Client: My target is an Fe-S metabolism associated domain-containing protein. Its site is a largely helical, acidic surface with some exposed hydrophobic side chains.

The target sequence is: MNKWPNKIQEIIDEFSDALDQMERYEMLFEYAEEIDELDKSEWTNKTRVVGCQSEAHVLIEFGENGFHLRGSSDSQIIQGLMAITAIALEGLTPEEVTGFSPNFVSEMKVLETLTPNRANGFLNMFMRIQDDAREMLG

The starting design, a 75-residue minibinder, is: VDMSKMSKREQRKYFRQGRRVIRKQLIAAGFGGIFDELDELHAGGKADLLADRQAEALVYAIWKLIRRIFDAANQ

The predicted pose of the binder on its target:
């Protein structure tokens, strides 16, 4: 039945309670406040997400506690999706990250309501995170 | 209700329910047109990056306003 870890399945269920698109955006704004923010002084060309029209930066780490994401965006929609991705992937191994499907965003009913620009930005961000994890594998 | 005793998930649910009440109050007070304008701007944003950014800015501004109303009611 549930193909997702409990933490992401709970977020999917939470978004299923939304009445309309405005509520889904509002929920993204709330999640955006929870991100472990990447301070502007830490921004580089290497942290920047290519293919996102919004300014978006990600930095991933694999420490003793597995995956951790720091990031920031000037779009609250993108930052909200980034924050949810950080929650979904928290603590995972590089192998688990590279194999993780971004389809949870579709199950949240958020992807179908995003403009193409926003959807492409998110997918580029997610693929970038997976590429970074793949590099850790060798 | 003491939100500081709630988990983050519980806080989001409580706030979401409060936003629904405030939205209905705004519509009953005659401000429903702002939600109609948002729908039009969002529809335009699918073909126009400027309209897409304007729709986000408007939703975010409305969200901040509703949050301030909610916080005042839960003081």
């Amino acid at each position: 039945m549930n193909k997702w870890p409990n933490k992401i399945q709970e977020i999917i269920d939470e978004f299923s309670d939304a009445l309309d698109q405005m509520e889904r955006y509002e929920m993204l704004f709330e999640y955006a406040e929870e991100i472990d923010e990447l301070d502007k002084s830490e921004w580089t060309n290497k942290t920047r997400v290519v293919g996102c029209q919004s300014e978006a930066h990600v930095l991933i780490e694999f420490g003793e506690n597995g995956f951790h994401l720091r990031g920031s965006s000037d779009s609250q929609i993108i930052q909200g999706l980034m924050a949810i991705t950080a929650i979904a992937l928290e603590g995972l191994t590089p192998e688990e990250v590279t194999g993780f499907s971004p389809n949870f965003v579709s199950e949240m009913k958020v992807l179908e309501t995003l403009t193409p620009n926003r959807a492409n930005g998110f997918l580029n961000m997610f693929m970038r995170i997976q590429d970074d994890a793949r590099e850790m594998l060798g | 209700v003491d939100m500081s005793k709630m988990s983050k998930r519980e806080q989001r649910k409580y706030f979401r329910q409060g936003r629904r009440v405030i939205r209905k109050q705004l519509i009953a007070a005659g401000f429903g047109g702002i939600f109609d304008e948002l729908d039009e701007l969002h529809a335009g944003g699918k073909a126009d990056l400027l309209a897409d950014r304007q729709a986000e800015a408007l939703v975010y501004a409305i969200w901040k306003l509703i949050r301030r109303i909610f916080d005042a009611a839960n003081q």

How do they fit together?

Consultant: All the structures and effects here are computed predictions, judged at the interface, and none is measured. Binder helix 1 lays arginines along the target's acidic residues. Helices 2 and 3 cover target Met22, Tyr25 and Phe29, and helix 3 also reaches target Arg118. We compare each step with the reference, meaning the best design so far.

Client: The first step is Arg12His/Tyr60Leu. In binder helix 1, Arg12 forms salt bridges with target Glu14 and Glu34 and a hydrogen bond with Tyr31. In helix 3, Tyr60 rests against target Phe29 and Gln76.

Consultant: Predicted binding is weaker, so the start remains the reference. His12 reaches target Tyr31 and Glu34 but makes no salt bridge, while Leu60 keeps the tyrosine's partners. Losing a positive charge among acids is a likely cause, though the substitutions are not separated.

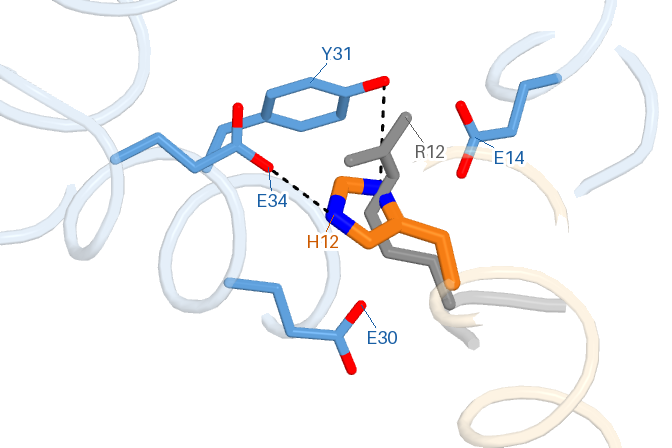
Arg12His is shown near target Glu14, Tyr31 and Glu34, with the old side chain gray, the new one orange and target residues blue. The close-ups each come from a single predicted structure, whose polar contacts are dashed; the text counts only contacts that most of the models share.

Client: What about Arg16His/Leu38Phe? Arg16 pairs with target Glu14 and touches Glu23 and Met27, while Leu38, in helix 2, touches target Met22.

Consultant: The pair brings a predicted gain and enters the reference. His16 contacts target Met27 and hydrogen-bonds to Glu30, and Phe38 spans target Met22 and Tyr25. The larger ring may cover that hydrophobic patch more fully, but either change could contribute.

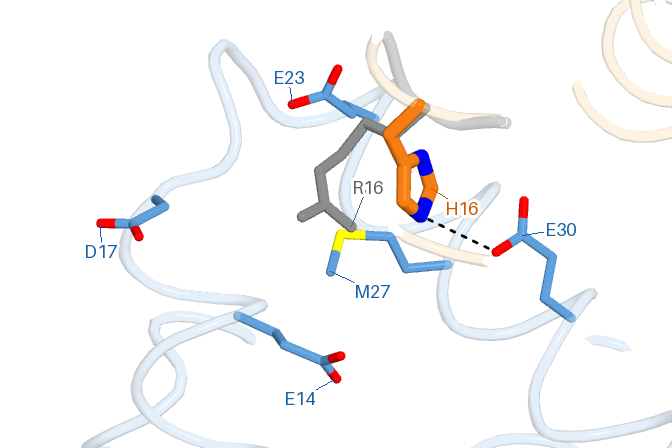
Arg16His is shown with target Glu14, Glu23, Met27 and Glu30.

Client: Next is Gly44Leu/Val59Ala. Gly44, in helix 2, has no lasting target contact, and Val59, in helix 3, sits against target Tyr25 and Phe29.

Consultant: Predicted binding is stronger, and both are carried forward. Leu44 stays off the target, while Ala59 touches target Met22 as well as both rings. Binder Phe38 and His42 also settle against target Gln21. Alanine may allow a closer fit, and replacing glycine may steady helix 2.

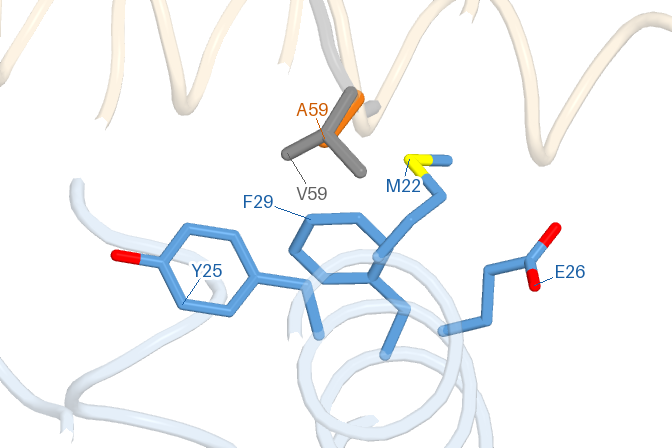
Val59Ala is shown with target Met22, Tyr25 and Phe29.

Client: And Asp48Ser? Asp48 lies in a binder loop, with no persistent partner on the target.

Consultant: It is predicted to be harmless, but brings no gain and is not kept. Serine does not engage the target either, which probably explains the indifference.

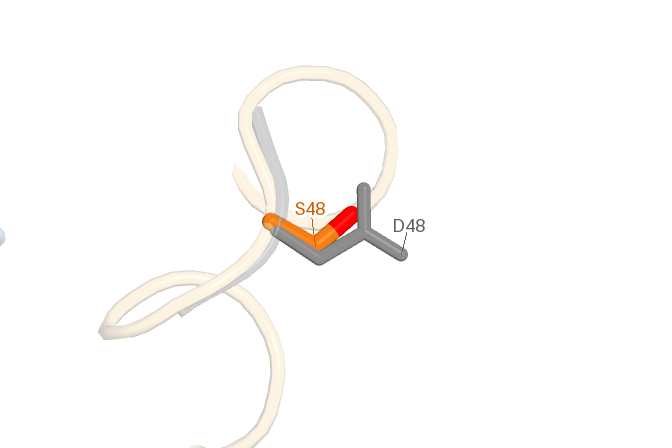
Asp48Ser is shown with no target residue near enough to draw.

Client: How does His16Lys/Asp52Ser fare? His16 now touches target Glu23. Asp52, in helix 3, hydrogen-bonds to target Thr115 and forms a salt bridge with Arg118.

Consultant: Predicted binding is about the same, so the reference stands. Ser52 only grazes target Thr115, while Lys16 gains a salt bridge to target Asp17. Either the new pairing offsets the lost one, or Asp52 matters less than its contacts suggest.

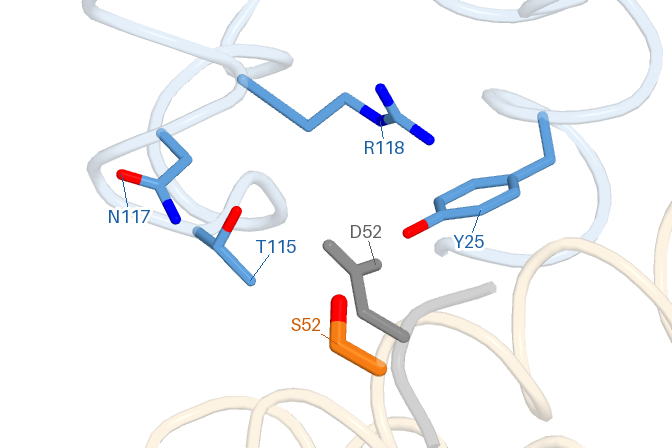
Asp52Ser is shown with target Thr115, Asn117 and Arg118.

Client: Then comes Arg12Glu/Glu56Met. Arg12 engages target Tyr31 and Glu34. Glu56, in helix 3, pairs with target Arg118, hydrogen-bonds to Ser75 and the Gln76 backbone, and touches Phe29 and Ile77.

Consultant: That is a large predicted loss, and neither is kept. Glu12 puts a negative charge beside target Glu34. Met56 lies against target Ile77 and Arg118 without the glutamate's polar bonds. Repulsion and lost pairing plausibly both contribute.

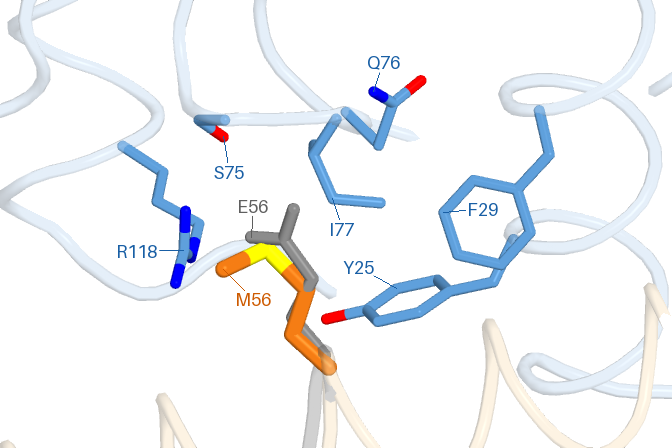
Glu56Met is shown with target Ser75, Gln76, Ile77 and Arg118.

Client: What happens with Lys8Leu/Gly45Leu? Lys8, in helix 1, leans on target Glu34, and Gly45, in helix 2, just brushes target Thr115.

Consultant: Predicted binding is much weaker, so the reference holds. Leu8 loses touch with the target. Leu45 presses on target Thr115, while binder Phe35 leaves target Met22 and binder His42 loses its hydrogen bond to target Tyr25. Bulk at position 45 may displace helix 2, and removing a lysine near an acid may add to the cost.

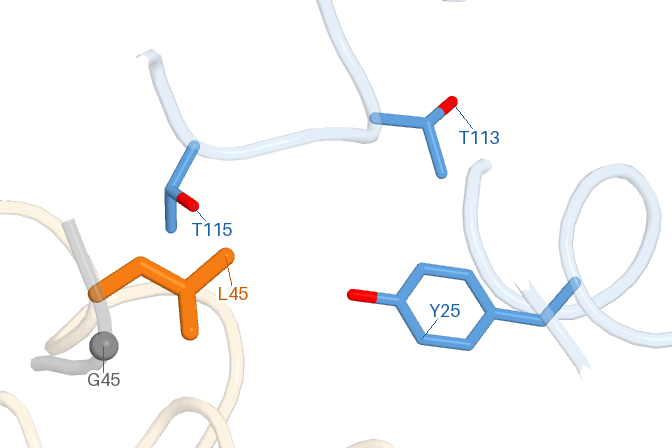
Gly45Leu is shown with target Tyr25, Thr113 and Thr115.

Client: And Glu56Asp/Ile62Asp? Glu56 links target Ser75, Gln76 and Arg118, while Ile62, also in helix 3, touches target Met22.

Consultant: Together they are predicted to be very damaging and are dropped. Asp56 retains only the salt bridge to target Arg118, and Asp62 sets a charge against target Met22. Aspartate seems too short for the first position and too polar for the second, though their shares of the loss are unknown.

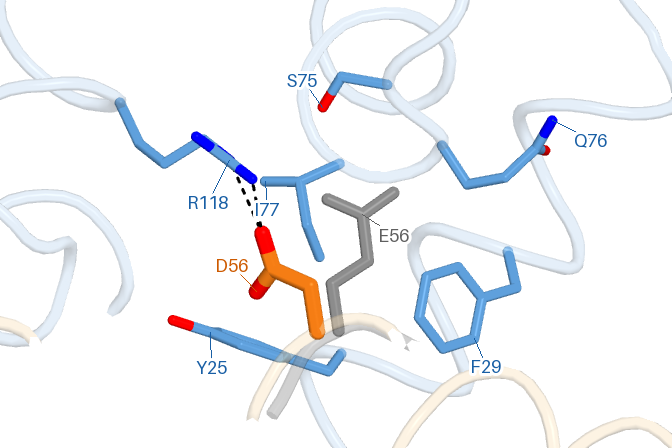
Glu56Asp is shown with target Ser75, Gln76 and Arg118.

Client: What about Phe15Arg alone? Phe15, in helix 1, lies against target Glu30.

Consultant: It is predicted to be helpful and joins the reference. Arg15 still lies along target Glu30 and adds a salt bridge to it. Arginine likely suits this spot because its long chain preserves the packing while its tip complements the acid.

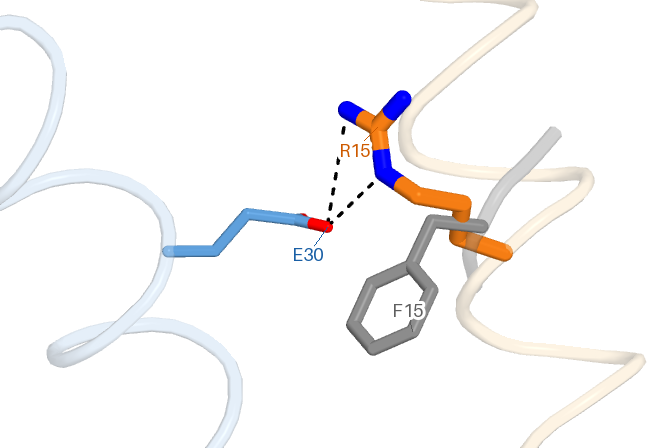
Phe15Arg is shown with target Glu30.

Client: Next is Arg12Lys/Lys46Phe. Arg12 bonds with target Glu14, Tyr31 and Glu34. Lys46, in helix 2, skims target Thr115 and Pro116.

Consultant: The pair is predicted to be tolerated, with no change of reference. Lys12 keeps target Tyr31 and Glu34 but misses Glu14, while Phe46 rests on target Leu114, Thr115 and Pro116. Retaining the positive charge may be enough, or the added packing may balance a small cost.

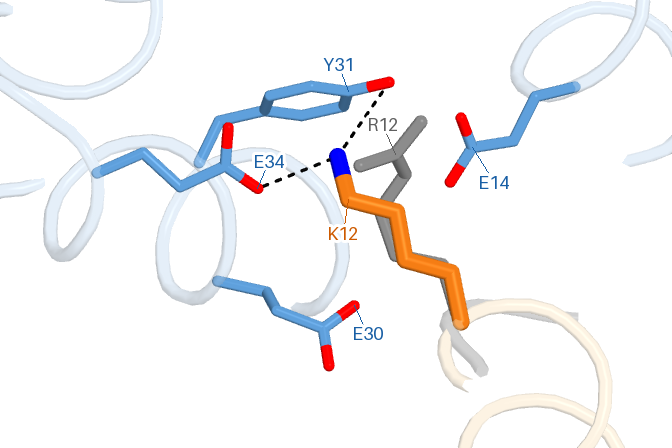
Arg12Lys is shown with target Glu14, Tyr31 and Glu34.

Client: How about Asp52Gly/Glu56Arg? Both binder acids pair with target Arg118, and they hydrogen-bond to target Thr115 and Ser75, respectively.

Consultant: The predicted loss is large, so both acids stay. Gly52 has no stable target contact, and Arg56 brings its positive charge close to target Arg118. The binder has probably traded attraction to that arginine for repulsion, and glycine may also loosen helix 3.

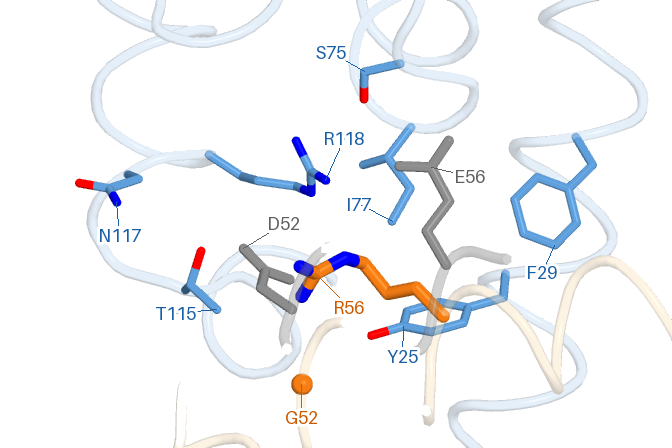
Asp52Gly/Glu56Arg is shown with target Tyr25, Ser75, Thr115 and Arg118.

Client: And Glu56Tyr/Tyr60Phe? Glu56 has its polar bonds to target Ser75, Gln76 and Arg118, and Tyr60 contacts target Phe29 and Gln76.

Consultant: Predicted binding is far weaker, and the pair is set aside. Phe60 keeps the same partners. Tyr56 touches target Tyr25, Ile77 and Arg118 and hydrogen-bonds to the Thr115 backbone, but the glutamate's bonds are gone. Aromatic packing appears to be a poor replacement for them.

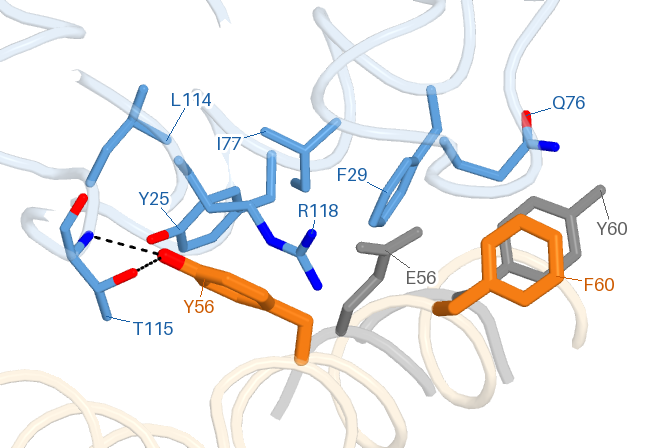
Glu56Tyr/Tyr60Phe is shown with target Tyr25, Phe29, Gln76, Thr115 and Arg118.

Client: What of Ala43Arg/Tyr60Phe? Ala43, in helix 2, has no regular target partner, and Tyr60 sits on target Phe29 and Gln76.

Consultant: Predicted binding is essentially unchanged, and neither is adopted. Arg43 finds no partner, and Phe60 packs as tyrosine does. The hydroxyl looks dispensable, which points to Glu56Tyr as the main cost in the previous step.

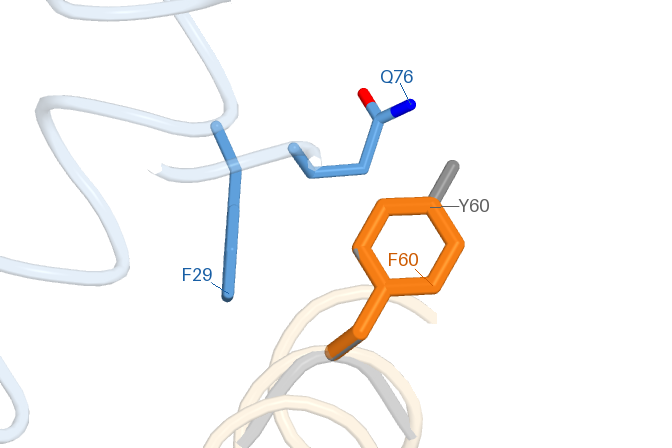
Tyr60Phe is shown with target Phe29 and Gln76.

Client: Then Arg9Leu. In helix 1, Arg9 touches target Glu10 and forms a salt bridge with Glu14.

Consultant: This is predicted to be harmless, and the reference keeps Arg9. Leu9 still touches target Glu10 but gives up the salt bridge. Binder Arg12, already paired with target Glu14, now also lies against it, which may make the charge at position 9 redundant.

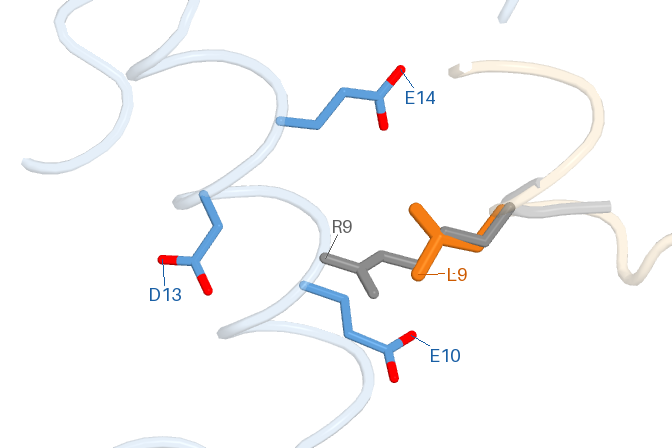
Arg9Leu is shown with target Glu10, Asp13 and Glu14.

Client: What does His16Leu/Glu56Arg do? His16 rests on target Glu23 and Met27, and Glu56 joins target Ser75, Gln76 and Arg118.

Consultant: It is predicted to be harmful and is not kept. Leu16 preserves the histidine's contacts, whereas Arg56 again faces target Arg118, so repulsion and lost bonds are the likely causes. The loss is smaller than with Asp52Gly/Glu56Arg, perhaps because binder Asp52 remains.

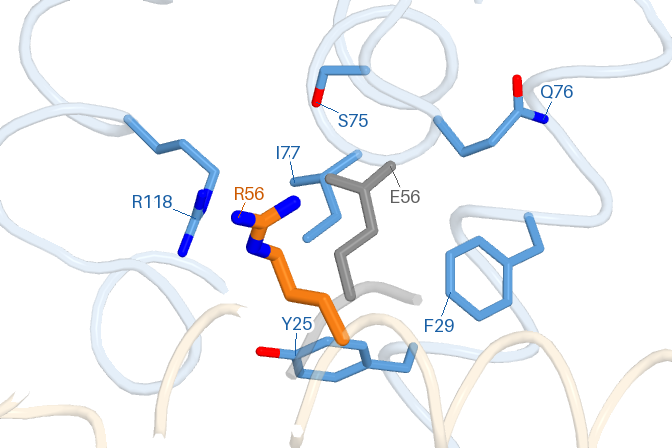
Glu56Arg is shown with target Ser75, Ile77 and Arg118.

Client: And His16Arg/Tyr60Phe? His16 touches target Glu23 and Met27, while Tyr60 touches target Phe29 and Gln76.

Consultant: The prediction is about level, leaving the reference in place. Both new side chains keep those partners. Since restoring arginine seems to cost little, Leu38Phe may account for the earlier gain from Arg16His/Leu38Phe, although it never appears alone.

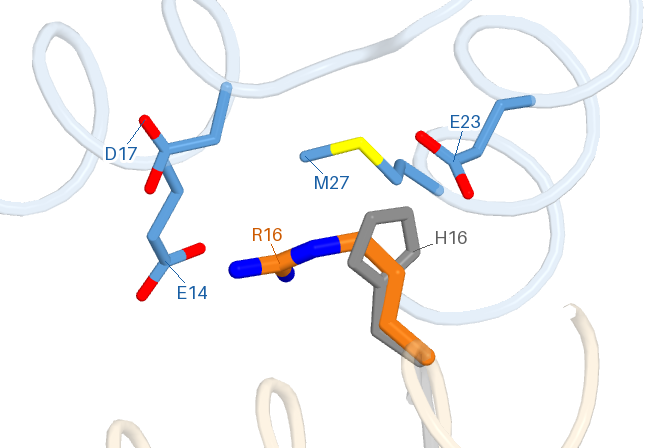
His16Arg is shown with target Glu23 and Met27.

Client: How about Arg9Leu/His16Arg? Arg9 contacts target Glu10 and pairs with Glu14, and His16 lies on target Glu23 and Met27.

Consultant: The combination is predicted to be tolerated but is not carried forward. Leu9 touches target Glu10 and Glu14, and Arg16 keeps the histidine's partners while forming a salt bridge to target Glu14. That acid can apparently be served from several positions on helix 1.

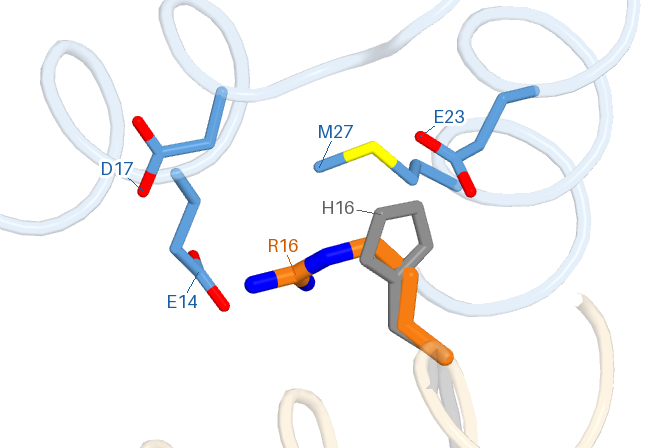
His16Arg is shown with target Glu14, Glu23 and Met27.

Client: What about Gly45His/Glu56Gln? Gly45 is in faint contact with target Thr115, and Glu56 bonds to target Ser75, Gln76 and Arg118.

Consultant: Predicted binding is weaker, so the reference stays. His45 reaches target Thr113 and Leu114. Gln56 touches target Ile77 and hydrogen-bonds to Arg118, but lacks the salt bridge and the bonds to Ser75 and Gln76. Glutamine is close to glutamate in size, so the missing charge is a plausible cause, though bulk at position 45 may also count.

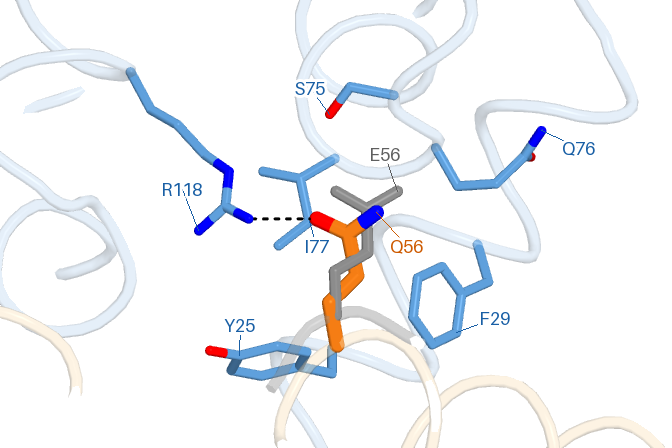
Glu56Gln is shown with target Ser75, Gln76, Ile77 and Arg118.

Client: Which design comes out best overall?

Consultant: The one carrying Phe15Arg/Arg16His/Leu38Phe/Gly44Leu/Val59Ala, whose predicted binding is much stronger than the start's and whose interface is modelled with confidence.

Its sequence is: VDMSKMSKREQRKYRHQGRRVIRKQLIAAGFGGIFDEFDELHALGKADLLADRQAEALAYAIWKLIRRIFDAANQ

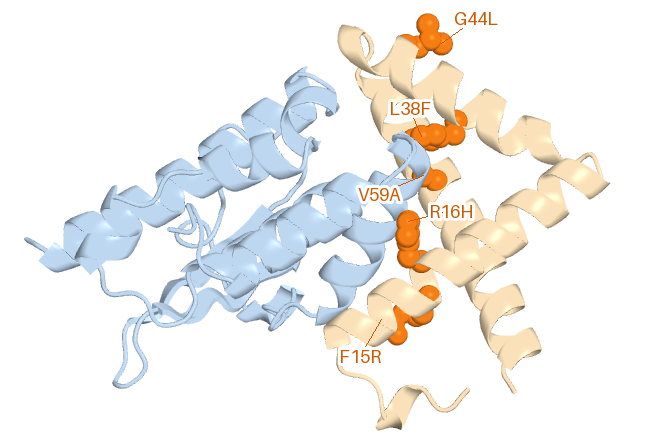
The whole final complex is shown with the target pale blue, the binder pale orange and the side chains that differ from the start as orange spheres.

Client: So what does this target want from a binder?

Consultant: On helix 1, the predictions favor positive side chains facing the target's acids. Arg15 against target Glu30 is the only gain traced to a single substitution. Position 12 appears to prefer arginine or lysine, while positions 9 and 16 are more permissive. Binder Arg19, Arg20 and Arg23 also form salt bridges, but are never varied.

Over target Met22, Tyr25 and Phe29, the predictions favor closely fitting nonpolar groups: Phe38, a small Ala59, Ile62 and either tyrosine or phenylalanine at 60. That evidence comes from paired substitutions, and the neighboring binder Phe35, His42 and Trp63 are supported by their contacts alone.

Near target Arg118, they favor glutamate at binder position 56, with the charge to pair and the length to reach target Ser75 and Gln76. Every variant replacing it shows a predicted loss, though always alongside another substitution. Binder Asp52 seems to play a supporting role. The predictions argue against like charges facing target Glu34 or Arg118, an acid against target Met22 and, more tentatively, bulk at binder position 45.